Side-chain swaps in a nanobody against an HxlR-type protein

The target was a bacterial HTH hxlR-type domain-containing protein: MLDQVGDKWSMLILIALAAGPRRFSALARLLPDISKRMLTQTLRGLERDGFVEREVFATKPPSVEYRLSDLGSTLLDPLAQLVRWAERSHPAIRSAQTRFDAAGG

The starting binder was a nanobody, numbered sequentially rather than by an antibody scheme: QVQLQESGGGLVQAGGSLRLSCTTSGFTSVYSEDSWFRQAPGEEREFVGAIEGLAGLKDYADSVKGRFTISRDNAKNTFYLQMNSLKTEDTAVYYCAKRERVRYGPGSELDQYWGQGTQVTVSS

Backbone model:
């Protein structure tokens, strides 16, 4: 499980969906460095694991959106805690990097 | 209590630049999206651009891509729209908006909030 939700693209897709449902093209624009193939594969994995749901709307033409499932939304609190920790810790991490680099590594 | 306040609108000549600001307060979620919309008279409100609150992921409407830049200053609780190479068709009331997730887990909800709008007028 950690391998699937812990990878860069899975985490970024979950973050992108945290603010609401999105079409595939919107996810691709939000994540410009992901290939369409990788986006498709990652979305399928998140869907298979029950974190993301695919919805089809009866519009003209039909539209498809991806959204967090109830299970997927339970990941948001742990992720938010990790992000808050990272933001608070950034100055200390930067200081450690500077000391390491000054010592020649 | 959630508030959004736009500033920086005004009159500018075509080819010019303008920077809009949206100051926010009362928001507590890290999972939010800050966005700009615009509405010309007699038209529907149109998406302009957005920045995702956690990772800074950005999206723009095709009509403004390459000319407009959205950015955020979390220390000031403010996000911005830098508008360059302005055209007369950019004339509109610009609204800032914020969407945030107020609950996590089953039954989680997204709320959207709007500012009052600021007029941007681009003269030829």
């Amino acid at each position: 499980m950690l391998d699937q939700v812990g990878d860069k693209w899975s985490m970024l897709i979950l973050i992108a969906l945290a603010a609401g449902p999105r079409r595939f093209s919107a996810l691709a624009r939000l994540l410009p460095d992901i290939s369409k193939r990788m986006l498709t594969q990652t979305l399928r994995g998140l869907e298979r694991d029950g974190f993301v749901e695919r919805e089809v709307f009866a519009t003209k033409p039909p539209s498809v959106e991806y959204r967090l499932s109830d299970l997927g939304s339970t990941l948001l609190d742990p992720l938010a805690q990790l992000v808050r920790w990272a933001e608070r810790s950034h100055p200390a991490i930067r200081s450690a990097q500077t000391r390491f680099d000054a010592a020649g590594g | 209590q959630v508030q959004l306040q736009e500033s920086g609108g005004g009159l500018v000549q075509a080819g010019g630049s303008l920077r809009l600001s949206c100051t926010t307060s009362g928001f507590t979620s890290v999972y939010s999206e800050d966005s700009w919309f615009r509405q010309a008279p007699g038209e529907e409100r149109e998406f302009v651009g957005a920045i995702e609150g956690l990772a800074g992921l950005k999206d723009y409407a095709d009509s403004v891509k390459g000319r407009f830049t959205i950015s955020r200053d979390n220390a000031k609780n403010t996000f911005y729209l830098q508008m360059n190479s302005l055209k007369t068709e950019d004339t509109a009331v610009y609204y800032c908006a914020k969407r945030e997730r107020v609950r996590y887990g089953p039954g989680s909800e997204l709320d959207q909030y709007w500012g009052q709008g600021t007029q941007v007028t681009v003269s030829s």

All structures and binding outcomes described here were computed, not measured.

The first mutant carried Y31M in the binder's CDR1, where the tyrosine lay against target residues A18, L76 and A80 and hydrogen-bonded to the L76 backbone. Once Y31M was introduced, the nanobody became a weaker binder in the prediction, and the starting design remained the incumbent. The methionine could not be placed reliably, so its contacts offered no explanation.

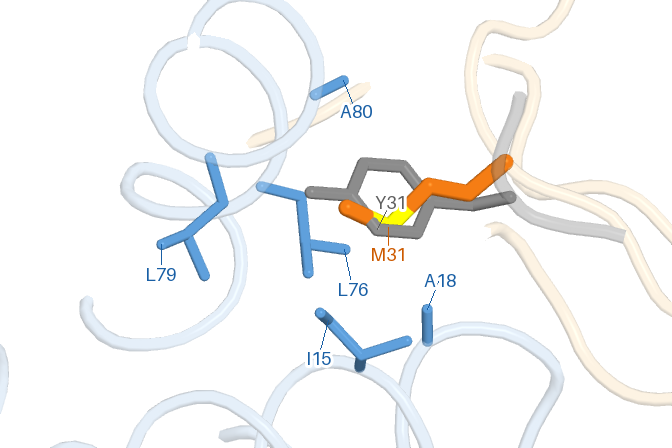
Y31M, with the old side chain in gray, the new one in orange and target residues I15, A18, L76, L79 and A80 in blue. Throughout, dashed lines are the polar contacts of just the one model drawn; the discussion ignores those that don't recur across predictions.

The next swap, Y31L, replaced the same tyrosine with a branched aliphatic residue. With Y31L, the binder was predicted to hold the target less firmly. Leucine still met target L76 and A80 but lost A18 and the hydrogen bond, suggesting that it bridged the two target helices less well.

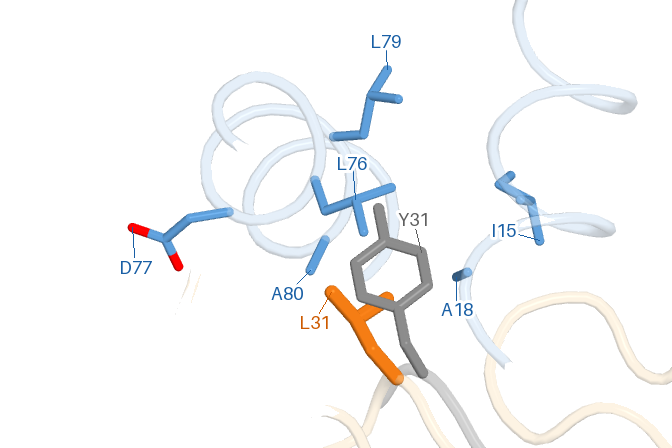
Y31L among target residues I15, A18, L76, D77, L79 and A80.

In CDR2, L57T altered a leucine that rested on the target's A16, L30 and L31. Modelled binding deteriorated relative to the incumbent. No dependable pose emerged for the threonine, although a shorter, partly polar side chain would plausibly cover this hydrophobic patch poorly.

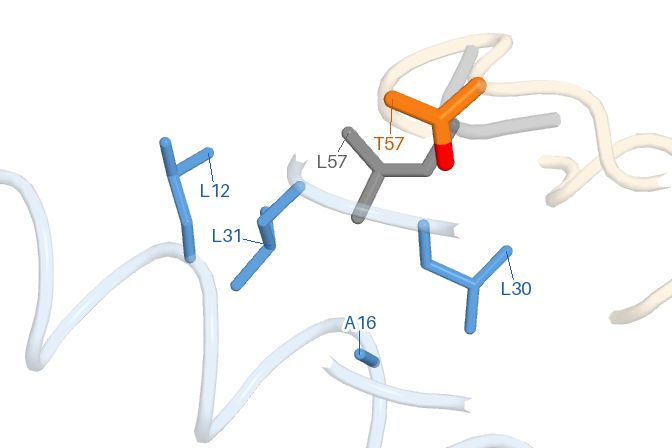
L57T beside target residues L12, A16, L30 and L31.

The double mutant L54F/R99F changed CDR2 and CDR3 together. Binder L54 had touched target I15 and V83, while binder R99 had hydrogen-bonded to the backbone of target A19, close to the like charge of R22. Once both phenylalanines were in place, the nanobody became a far weaker predicted binder. The position of each ring was uncertain. Crowding at position 54 and a lost hydrogen bond at 99 were both possible causes, but they could not be separated.

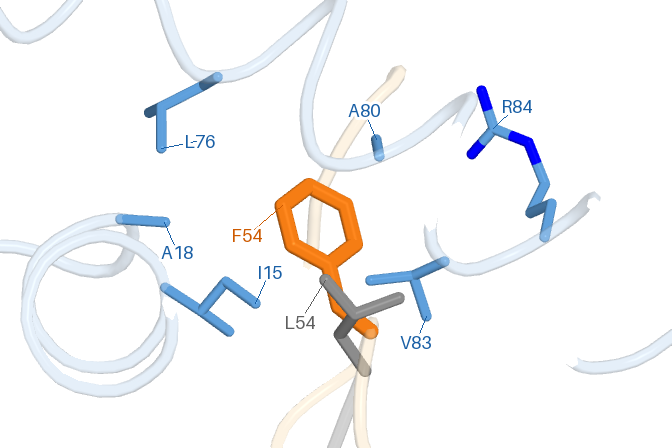
The L54F swap, with target residues including I15, A80 and V83.

Y31F removed only the hydroxyl from the binder's tyrosine, the group that had bonded to the backbone of target L76. With this swap, the modelled binder held the target more firmly, and the mutant became the incumbent. The ring kept target A18, L76 and A80 and added L79, while binder V30 gained contact with target V83, and binder Y104 with target A80. This largely apolar site may have charged more for desolvating the hydroxyl than the hydrogen bond repaid.

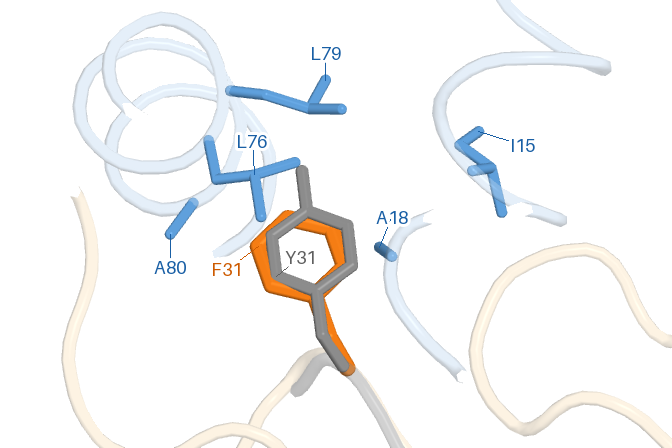
Y31F among target residues I15, A18, L76, L79 and A80.

On that background, V30E/L110I changed a CDR1 valine lying against target V83 and R84 and a CDR3 leucine touching target A19. Predicted binding improved over the incumbent, and both swaps were carried forward. E30 formed a salt bridge with R84, and I110 covered G20 as well as A19. Elsewhere, binder L54 reached target A80, and binder R99 gained contact with target G20 and a hydrogen bond to the P21 backbone. In exchange, the binder's F31 lost L79, its Y104 lost A80 and its G105 lost a backbone hydrogen bond to S73. The new charge pair, a closer fit to the target loop, or both could have supplied the gain.

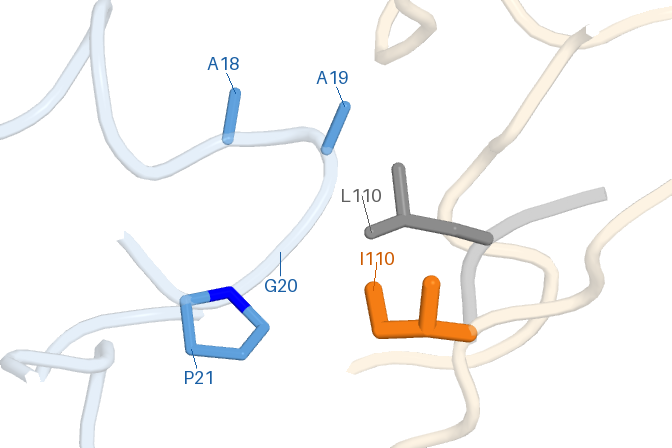
The L110I swap beside target residues A18, A19, G20 and P21.

R103K exchanged one basic residue for another at a CDR3 position that had no persistent contact with the target. Once it was introduced, the binder was computed to be neither tighter nor weaker, and the swap was not retained. Lysine likewise found no lasting partner, consistent with a position that contributed little directly.

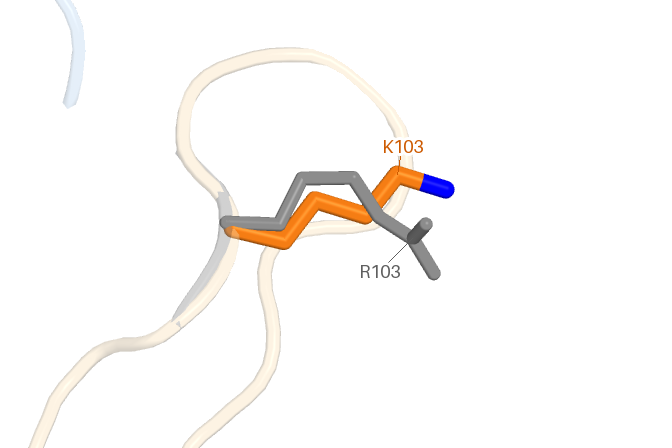
R103K, with no target residue near enough to be drawn.

L57Y put an aromatic ring in place of the CDR2 leucine that sat on target A16, L30 and L31. With L57Y, the binder was expected to hold the target far less firmly. Tyrosine retained L30 and L31 but lost A16, and the nearby binder residue D59 came away from L30. Taken with the threonine result, this suggested a patch suited to an apolar side chain of about leucine's size and shape.

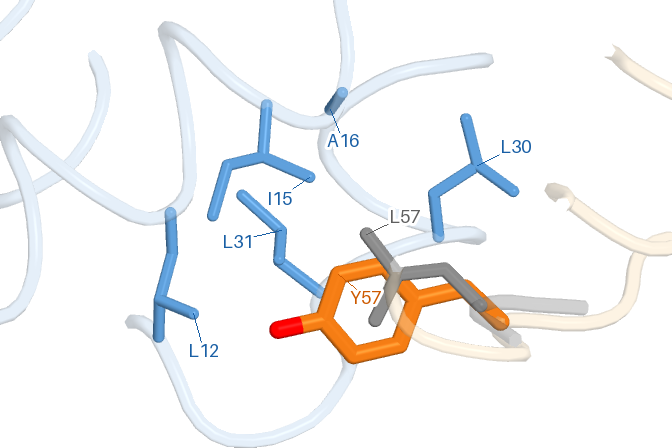
L57Y beside target residues L12, I15, A16, L30 and L31.

E33A truncated the CDR1 glutamate that formed a salt bridge with target R22. Computed binding deteriorated sharply against the incumbent. Alanine only grazed target A19 and R22, and binder R99 lost its hydrogen bond to the backbone of target P21. The glutamate probably did double duty, pairing with R22 while making it easier for the positively charged R99 to sit nearby.

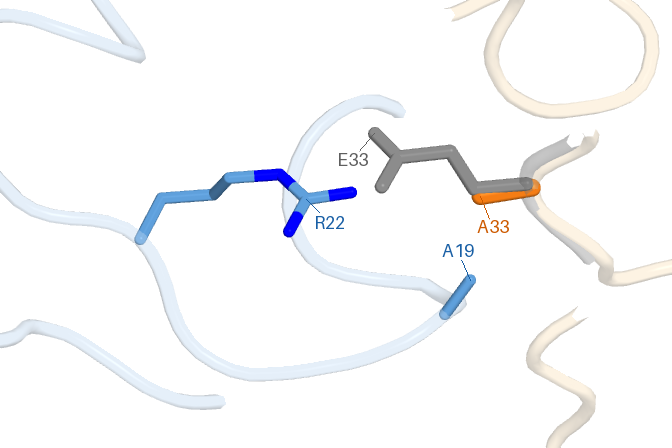
E33A next to target residues A19 and R22.

F31R/D59W replaced both the phenylalanine lying on target A18, L76 and A80 and a CDR2 aspartate that touched target R29 and L30, forming a salt bridge with the former. Once the pair was introduced, the nanobody became a weaker binder in the model. R31 merely brushed A18 and A19, whereas W59 lay against R22, R29 and L30 without the salt bridge. Binder L57 lost target A16 and L31, although binder P106 gained target D70. A charge at an apolar site and the loss of an ion pair were both plausible costs, but neither swap was tested alone.

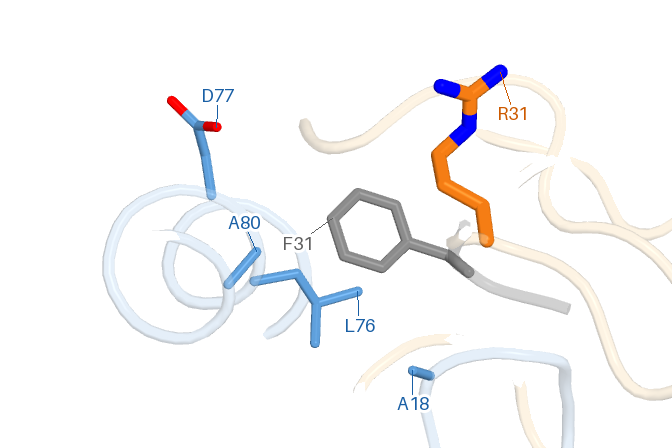
The F31R swap, with target residues A18, L76, D77 and A80.

F31W enlarged the binder's ring where it met target A18, L76 and A80. With tryptophan there, the binder held the target less firmly in the prediction. The indole kept those neighbours, added I15 and L79 and hydrogen-bonded to the L76 backbone, but binder L54 lost its own contact with I15. The larger ring may have won its contacts at that leucine's expense, and, like tyrosine, it brought a polar group into the site.

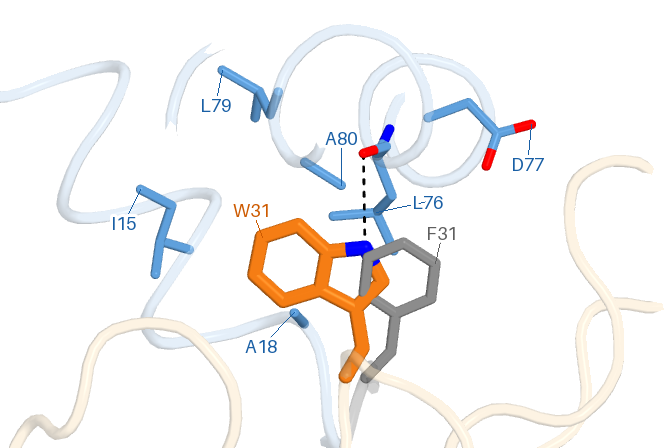
F31W among target residues I15, A18, L76, D77, L79 and A80.

F31M exchanged the same phenylalanine for a flexible apolar chain. Predicted binding held steady, and the incumbent kept F31. Methionine touched target A18 and L76 but not A80, and binder L54 lost target V83. A ring therefore seemed dispensable here, even though methionine had fared worse than tyrosine in the starting design. The intervening V30E/L110I swaps may have made the position more tolerant, but the contacts did not show how.

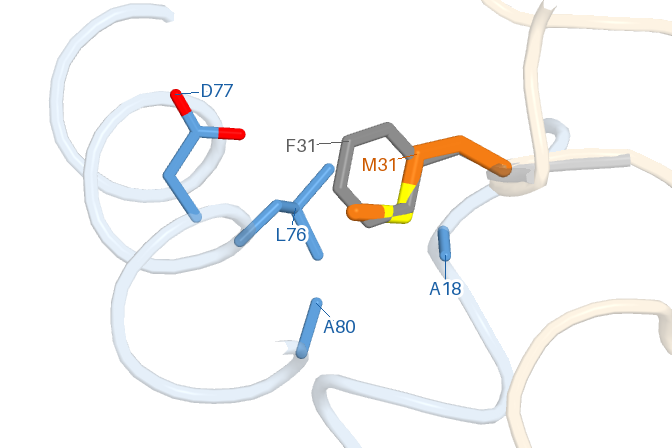
F31M beside target residues A18, L76, D77 and A80.

R99V removed the CDR3 arginine that ran along target A19 and G20 and hydrogen-bonded to the backbones of A19 and P21, near the positive charge of R22. Once valine was introduced, the nanobody was predicted to be a far weaker binder. V99 kept only a packing contact with A19, while binder R101 lost target L76 and binder I110 lost target G20. The arginine's reach and its bonds to the loop backbone apparently outweighed any repulsion from R22.

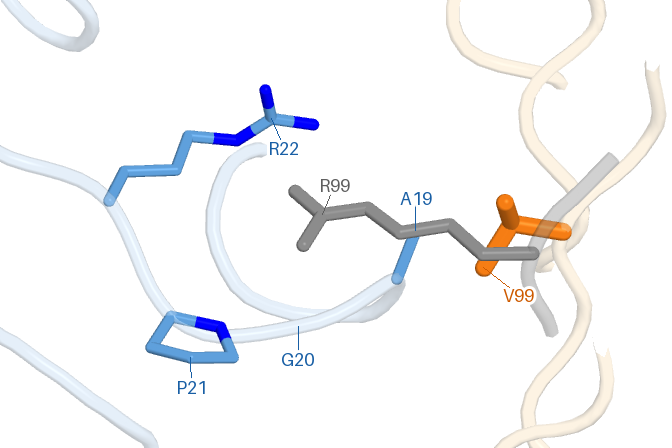
R99V next to target residues A19, G20, P21 and R22.

I110M altered the CDR3 isoleucine that covered A19 and G20 in the same target loop. With I110M, the modelled binder held the target less firmly. Methionine retained A19 but not G20, so the stiffer, beta-branched isoleucine probably fitted these small residues better.

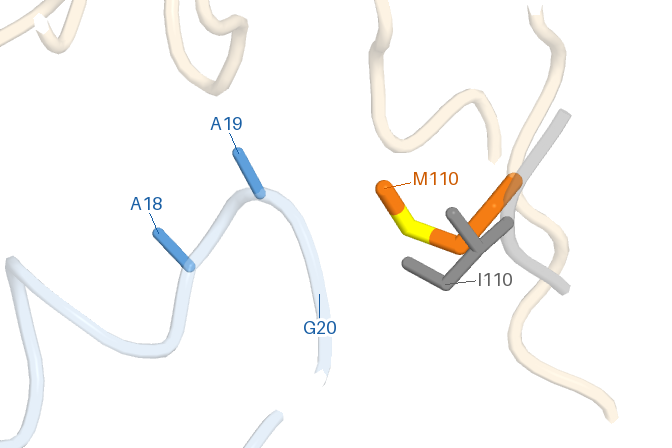
I110M beside target residues A18, A19 and G20.

F31I placed a beta-branched residue where the binder's phenylalanine contacted target A18, L76 and A80. Computed binding stayed about level with the incumbent, which was left unchanged. Isoleucine, like methionine, kept A18 and L76. Binder E30 gained packing against target R84, while binder R101 lost a hydrogen bond to the backbone of target L17. An apolar bridge between A18 and L76, which leucine had not provided earlier, appeared sufficient on this background.

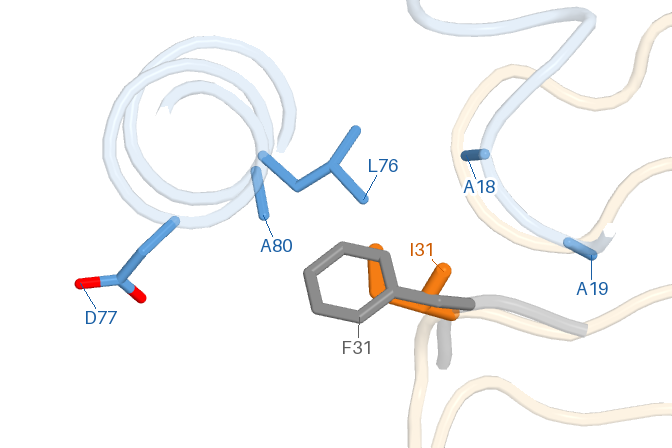
F31I among target residues A18, A19, L76, D77 and A80.

Y104V shortened a CDR3 tyrosine that lay against target S73 and D77 and hydrogen-bonded to D77. Once Y104V was introduced, the nanobody became a tighter predicted binder, and the mutant took over as incumbent. Valine settled on S73 and T74, while binder F31 gained contact with target D77 and binder R101 with target L68. The smaller side chain may have let neighbouring residues seat more closely, more than offsetting the lost hydrogen bond.

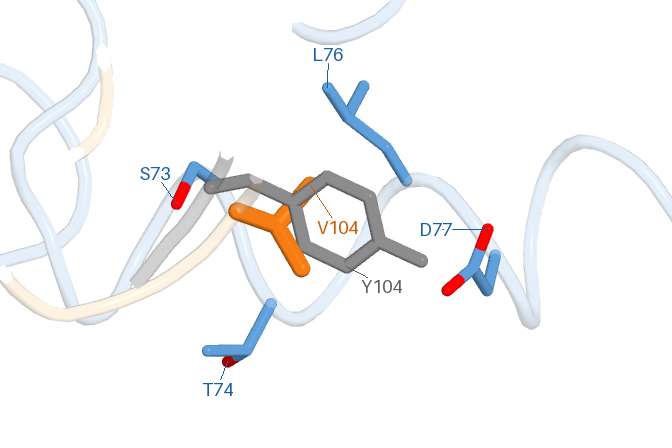
Y104V beside target residues S73, T74, L76 and D77.

The best design overall thus carried V30E/Y31F/Y104V/L110I. Its interface was modelled with confidence, and it was predicted to bind far better than the starting nanobody.

Its sequence was: QVQLQESGGGLVQAGGSLRLSCTTSGFTSEFSEDSWFRQAPGEEREFVGAIEGLAGLKDYADSVKGRFTISRDNAKNTFYLQMNSLKTEDTAVYYCAKRERVRVGPGSEIDQYWGQGTQVTVSS

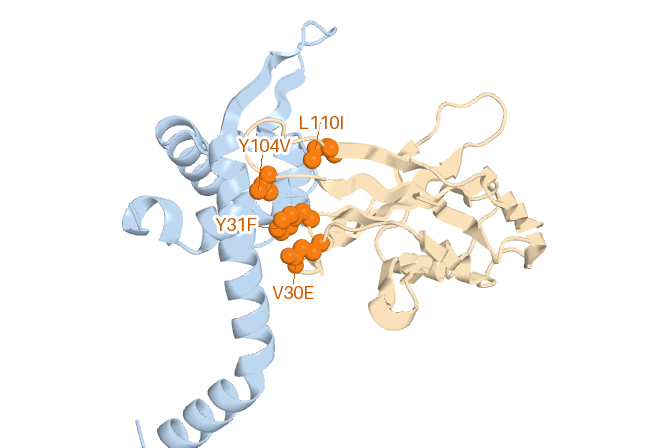
The final complex, with the target in pale blue, the binder in pale orange and the side chains that differ from the start as orange spheres.

Taken together, the predictions favored a binder that laid moderately sized apolar side chains on the target's helices. At binder position 31 they favored phenylalanine spanning target A18 and L76, with methionine and isoleucine comparable once V30E/L110I was present. Leucine was the best residue tried at 57, against target A16, L30 and L31, and valine was preferred to tyrosine at 104, beside target S73 and T74. Binder L54 covered target I15, A80 and V83, although it was never varied alone.

Around these contacts, the predictions favored acidic residues facing the target's arginines. The case was clearest for binder E33 with target R22, whereas the pairings of E30 with R84 and D59 with R29 were probed only in double mutants. Along the target stretch from L17 to P21, the favored design bonded to the backbone through R99 and the unvaried R101, and covered A19 and G20 with I110. The largest predicted losses from single swaps came from shortening E33 or R99 and from placing tyrosine at 57. The predictions also disfavored threonine at 57, methionine at 110, and leucine, tyrosine or tryptophan at 31, even though the last two offered an extra hydrogen bond.